A methionine flanked by phenylalanines marks the binding site on this target, a putative endonuclease containing a URI domain. The site is mostly helical, with isoleucines extending its nonpolar surface and charged residues alongside.

The target sequence is: MKFTILSSMHYLYIIYSEKLNRYYIGETPDLRIRLDQHNQHYFKKSFTKAANDWKFSLTYQCDNKTQALFLEKFIKRMKSKVFIEKIIGNPHILSEILKKM

The starting design, an 86-residue minibinder, is: MSEGARTLAPYLEEVIRDGSPERVEAVKRITRELMRQGPTLSEAIDALFYVIKKHGPPGEAAPRLFDIVLDAYYEEKAARDAEANQ

Here is the predicted structure of the unmutated complex.
């Protein structure tokens, strides 16, 4: 049985709002669509609806959705703006974290 | 786990128990010393994950440990990069 390549490109992303002075971390197969959804308040239960000035601070291409979800969960569990800012400035940290999956 | 990570891990565990400035500085000093011997970001991350996994439920200390080690790592890397440009 041959698995087709389904959504082979998947991204971890970090967006920032200057209005809120906050980061949001997510994953998506489509960065442009997802950013538009945040800025158009598609996600009614997310705090991201409180702003419409979301911009990417980091996009990181993963091999698959599993990697993107792992990174998203890890970063969210850290609950640290300082850690997020270190990742943005040093994306190689993410590749080292993935080695620990 | 690498030898560098095994060296660093006990200092990280002491910070979890009591994060005094002295113990935090000890972690930073060991991180910088390991960097001078040639270890990479990979060894620092190994130690952090070992300690986080051993610590069990929610790594509440994890953000602090990451901040301490990564600050020391990137400060040392910046110093070494500056010397290479001379």
């Amino acid at each position: 049985m041959k698995f087709t390549i389904l959504s082979s490109m998947h991204y971890l992303y970090i967006i920032y709002s200057e209005k809120l002075n906050r980061y949001y971390i997510g994953e998506t197969p489509d960065l442009r669509i997802r950013l538009d959804q945040h800025n158009q308040h598609y996600f009614k239960k997310s705090f991201t609806k409180a702003a419409n000035d979301w911009k990417f601070s980091l996009t990181y291409q993963c091999d698959n959705k599993t990697q993107a979800l792992f990174l998203e969960k890890f970063i969210k569990r850290m609950k640290s703006k300082v850690f997020i800012e270190k990742i943005i400035g040093n994306p190689h940290i993410l590749s080292e974290i993935l080695k620990k999956m | 786990m690498s030898e560098g990570a095994r060296t660093l891990a006990p200092y990280l565990e002491e910070v979890i128990r009591d994060g005094s400035p002295e113990r935090v500085e000890a972690v930073k000093r060991i991180t910088r010393e390991l960097m001078r011997q040639g270890p990479t970001l990979s060894e620092a991350i190994d130690a952090l994950f070992y300690v986080i996994k051993k610590h069990g439920p929610p790594g509440e200390a994890a953000p602090r440990l990451f901040d301490i080690v990564l600050d020391a790592y990137y400060e040392e890397k910046a110093a070494r990069d500056a010397e290479a440009n001379q």

Every structure and binding outcome here comes from computation, not measurement.

Binder helix 3 sets L41, S42, I45, D46 and F49 along the target stretch from H92 to K100, with F49 also reaching target F74. Binder helix 4 lays P63, F66, D67, L70, D71 and Y74 across target F74, M78, V82, F83, K86, N90 and I93. Each step alters the parent, meaning the best design so far.

Is L41K predicted to help, hurt or be neutral? It hurts badly. Binder L41 rests against target H92, I93 and E96, whereas the variant cannot be placed reliably. A likely reason is the cost of bringing a charge against nonpolar I93, even with acidic E96 nearby.

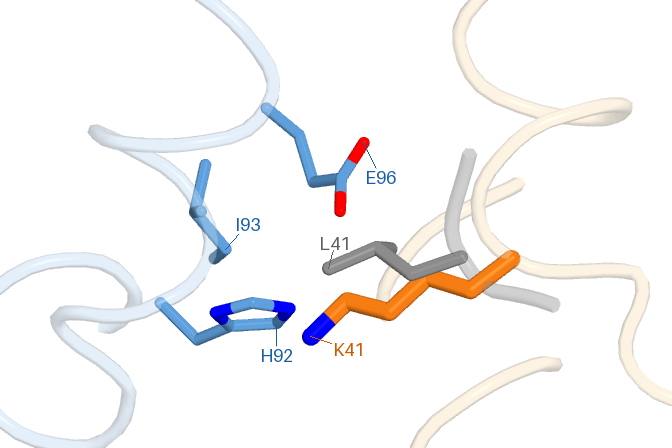
L41K is overlaid on the parent's pose, with the old side chain gray, the new one orange and target H92, I93 and E96 blue. Each close-up shows one of several predicted models, with close polar atoms joined by dashes; the discussion ignores those that don't recur across predictions.

What do L41F, D46A and L70V do to predicted affinity? They lower it sharply, leaving the binding mode uncertain. Phenylalanine may crowd the leucine's place by target I93, alanine cannot keep the salt bridge to target K100, and valine has less reach toward target F83 and K86. Any of these could be responsible.

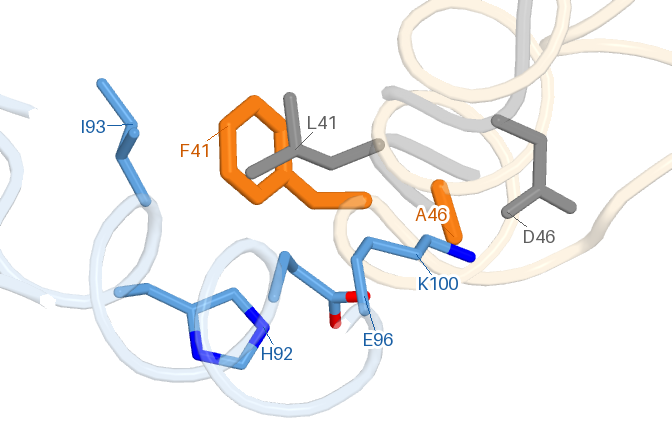
L41F and D46A are overlaid on the parent's pose beside target H92, I93, E96 and K100.

How do L41M, S42R and P58R alter the modelled interaction? It is greatly diminished, and no dependable complex emerges. Binder S42 hydrogen-bonds to target E96, which binder L41 also touches, and longer side chains may fit poorly there. Binder P58, in a loop, only grazes target R77, but arginine would bring like charges close.

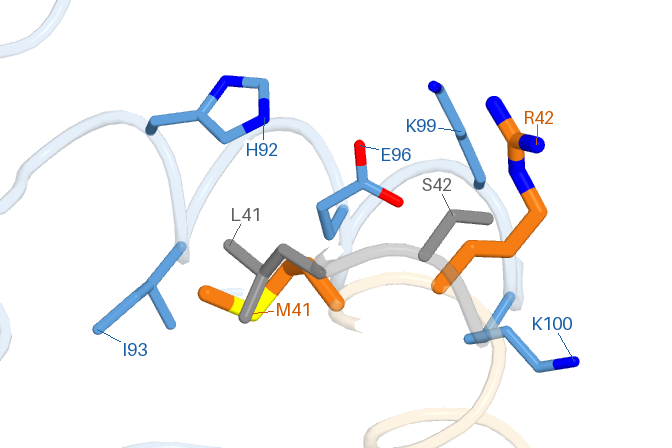
L41M and S42R appear with target H92, I93, E96, K99 and K100.

Should S42N, A62W and Y74Q be expected to help, hurt or do neither? They hurt severely, and the binder's placement becomes doubtful. Glutamine removes the ring lying against target N90 and I93, tryptophan adds bulk where alanine just brushes target M78, and asparagine may disturb the hydrogen bond to target E96. Their effects cannot be separated.

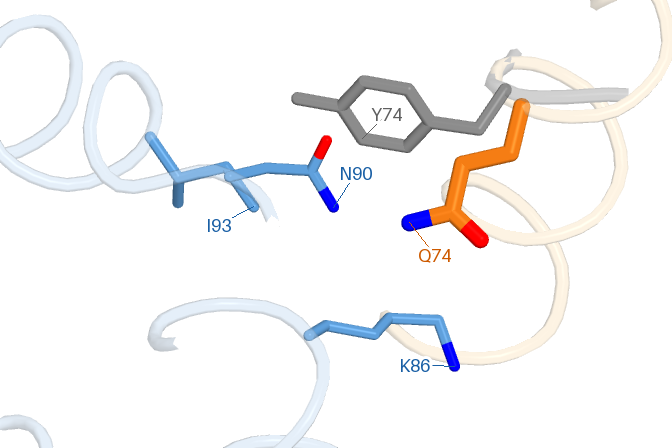
Y74Q is overlaid on the parent's pose near target K86, N90 and I93.

What does P63A do to computed affinity? It raises it greatly, and this variant becomes the parent. Both proline and alanine touch target M78, so no new partner explains the gain. Proline lacks the backbone NH used in helical hydrogen bonds, and alanine plausibly lets binder helix 4 settle better while remaining small.

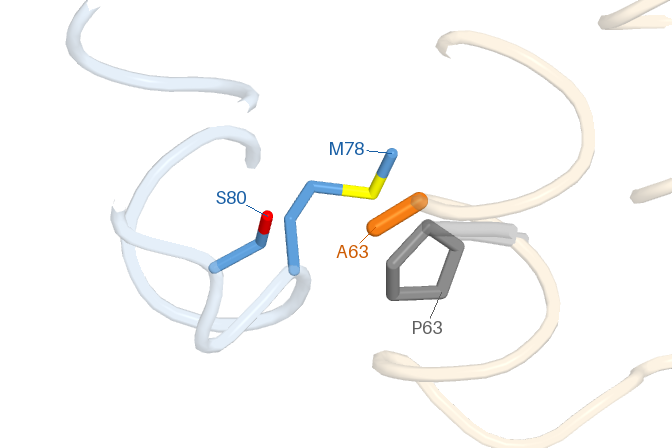
P63A appears with target M78 and S80.

How do D46W, E60Q and A63W change the predicted interaction? It is much weakened, with no trustworthy arrangement of the chains. One tryptophan replaces the charged partner of target K100, and the other may be too large for the space against target M78. Binder E60 only skims target M78 and K79, making it a less obvious suspect.

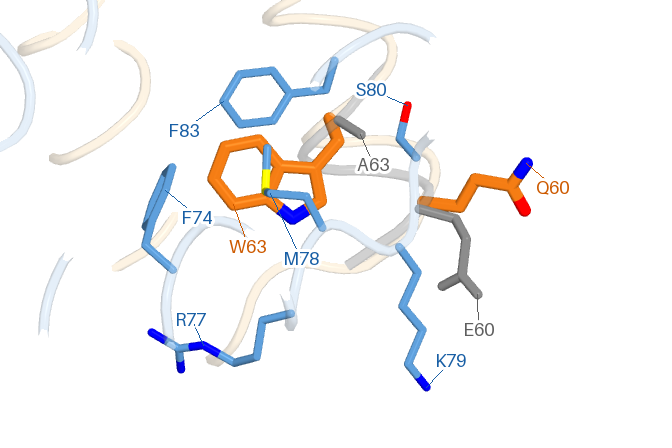
A63W and E60Q are overlaid on the parent's pose among target F74, R77, M78, K79, S80 and F83.

Are D46W, F49N and E60M predicted to be helpful, harmful or neutral? They are very harmful, and the variant finds no convincing position. Besides giving up the salt bridge and altering peripheral binder E60, this step puts a small polar amide where a ring covers target F74, I97 and K100, probably sacrificing nonpolar contact.

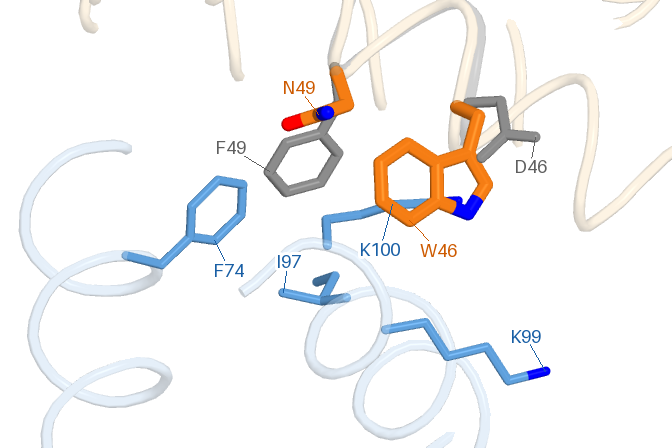
F49N and D46W are overlaid on the parent's pose by target F74, I97, K99 and K100.

What does F66A do to expected affinity? It lowers it steeply. Binder F66 nestles among target F74, M78 and F83, while alanine reaches only F83. Since the substitution comes alone, the loss belongs to this position, most likely because a methyl group cannot fill the hydrophobic space the ring occupies.

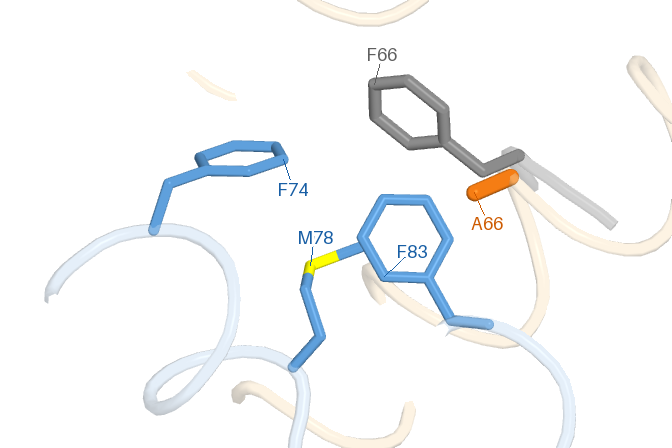
F66A appears with target F74, M78 and F83.

How does F49M alter the computed interaction? It is enhanced, and the variant becomes the parent. Methionine keeps the ring's partners, target F74, I97 and K100. Nearby, binder I45 gains contact with target I97, binder D46 leans against target K100, and binder K53 hydrogen-bonds to that lysine's backbone. A flexible side chain may let helix 3 adjust its seating.

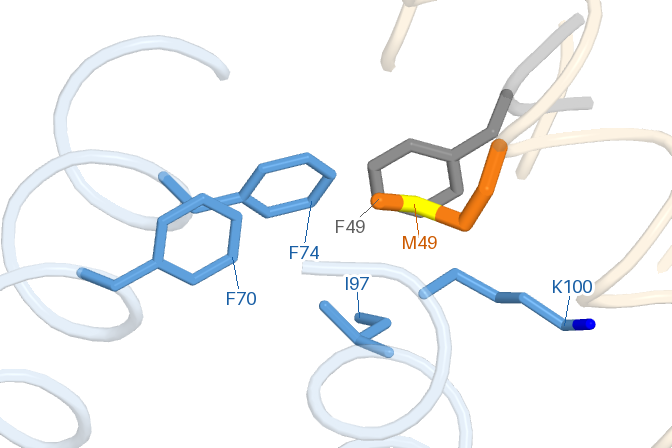
F49M appears with target F70, F74, I97 and K100.

Do P39F, M49F and D67N help predicted binding, hurt it or leave it alone? They help, and all three are carried forward. In the parent, binder D67 forms a salt bridge with target K86. Asparagine instead hydrogen-bonds to target S80 and lies against V82, F83 and K86, a partly nonpolar setting that may suit a neutral amide.

Binder position 49 keeps its partners, and loop position 39 has no lasting target contact either way. Elsewhere, binder L70 gains target F83 and binder Y74 gains target I93, while binder I45 trades target I97 for K100. Binder L41 loses target H92, and binder D46 loses its packing against target K100. D67N is a plausible source of the gain, but no variant isolates it.

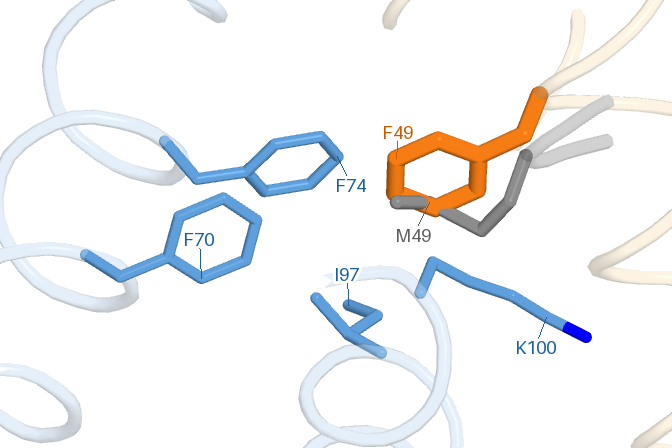
M49F appears with target F70, F74, I97 and K100.

What does G19P do to modelled affinity? It leaves it about unchanged, so the parent stays. Proline restricts a backbone far more than glycine does, but neither residue makes sustained contact with the target from this binder loop.

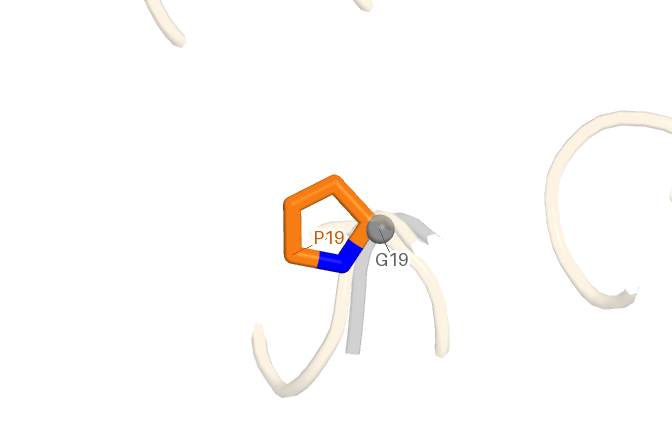
G19P is shown with no target residue near enough to draw.

How do L41F, A63V and L70M affect the predicted interaction? It is strongly diminished, and the docking becomes unreliable. In the parent, the binder's two leucines share target I93, and its alanine meets target M78. An aromatic ring, a branched valine or a longer methionine could each upset that fit.

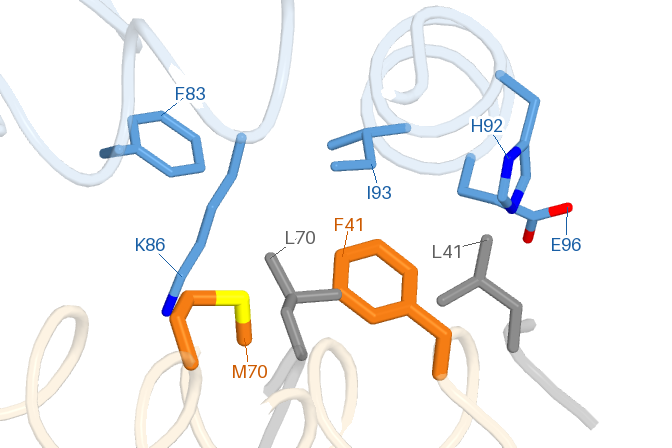
L41F and L70M appear with target F83, K86, H92, I93 and E96.

Is R23S expected to help, hurt or be neutral? It is essentially neutral and is not kept. The position lies in binder helix 2, where neither arginine nor serine consistently touches the target.

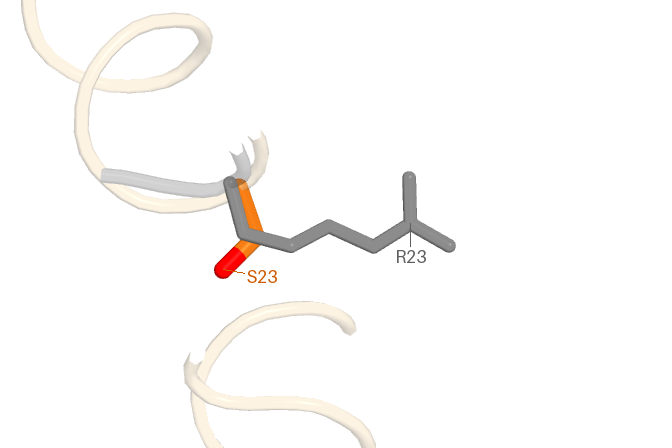
R23S is shown with no target residue in drawing range.

What does F49M do to predicted affinity in the present parent? It leaves it about the same, so phenylalanine stays. Methionine retains target F74 and K100 but loses I97, while binder I45 shifts from target K100 to I97. Binder L41 and D46 regain packing with target H92 and K100 respectively, and binder L70 loses target F83. These exchanges may cancel, and methionine's earlier advantage seems to depend on the surrounding sequence.

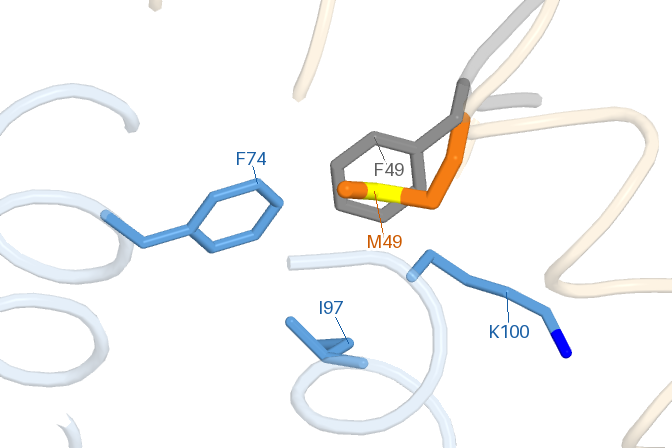
F49M appears with target F74, I97 and K100.

How do D46V, A62E and L70A alter the modelled interaction? It is greatly reduced, with no clear binding geometry. Valine cannot pair with the charge of target K100, glutamate brings a charge to where alanine now touches target M78, and shortening the leucine probably uncovers target F83, K86 and I93. The share of each is unknown.

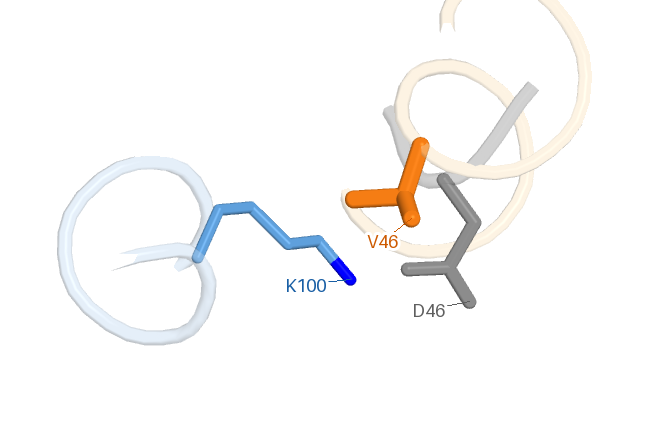
D46V is overlaid on the parent's pose next to target K100.

Would A63L, F66I and N67F help, hurt or make no difference to computed binding? They hurt heavily, and the complex cannot be modelled with confidence. Leucine adds bulk at target M78, isoleucine removes the ring beside target F74 and F83, and the phenylalanine side chain cannot hydrogen-bond to target S80. Shape may matter here as much as hydrophobicity.

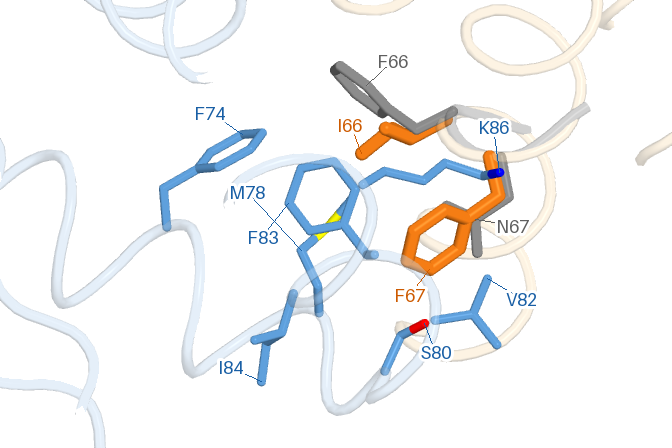
N67F and F66I are overlaid on the parent's pose among target F74, M78, S80, V82, F83 and K86.

The best design of the series carries P39F, P63A and D67N, has a confidently modelled interface, and is predicted to bind far better than the start. Its sequence is: MSEGARTLAPYLEEVIRDGSPERVEAVKRITRELMRQGFTLSEAIDALFYVIKKHGPPGEAAARLFNIVLDAYYEEKAARDAEANQ

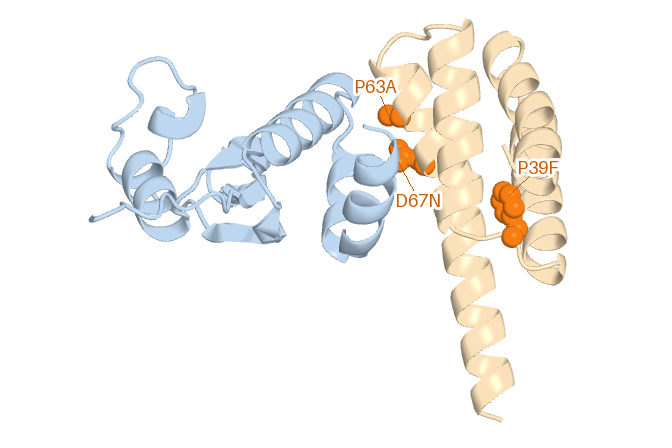
The whole final complex shows the target in pale blue, the binder in pale orange, and the side chains changed by P39F, P63A and D67N as orange spheres.

The predictions favor a binder whose helix 4 fits closely around target M78, F74 and F83. Single substitutions support a small, helix-friendly alanine at binder position 63 and a large phenylalanine at 66. On helix 3, they support leucine over lysine at 41, and either phenylalanine or methionine at 49.

Contacts and combined substitutions give weaker support to the rest: binder A62 by target M78, binder N67 bonding to target S80, binder L70 and Y74 covering target I93, and binder S42 and D46 pairing with target E96 and K100. Binder I45 and the salt bridge from binder D71 to target K86 also belong to the interface but are never varied. The predictions argue most directly against a positive charge at binder position 41, proline at 63 and a truncated side chain at 66, and more tentatively against bulk at 62 or 63, a shorter residue at 70 and loss of the acid at 46.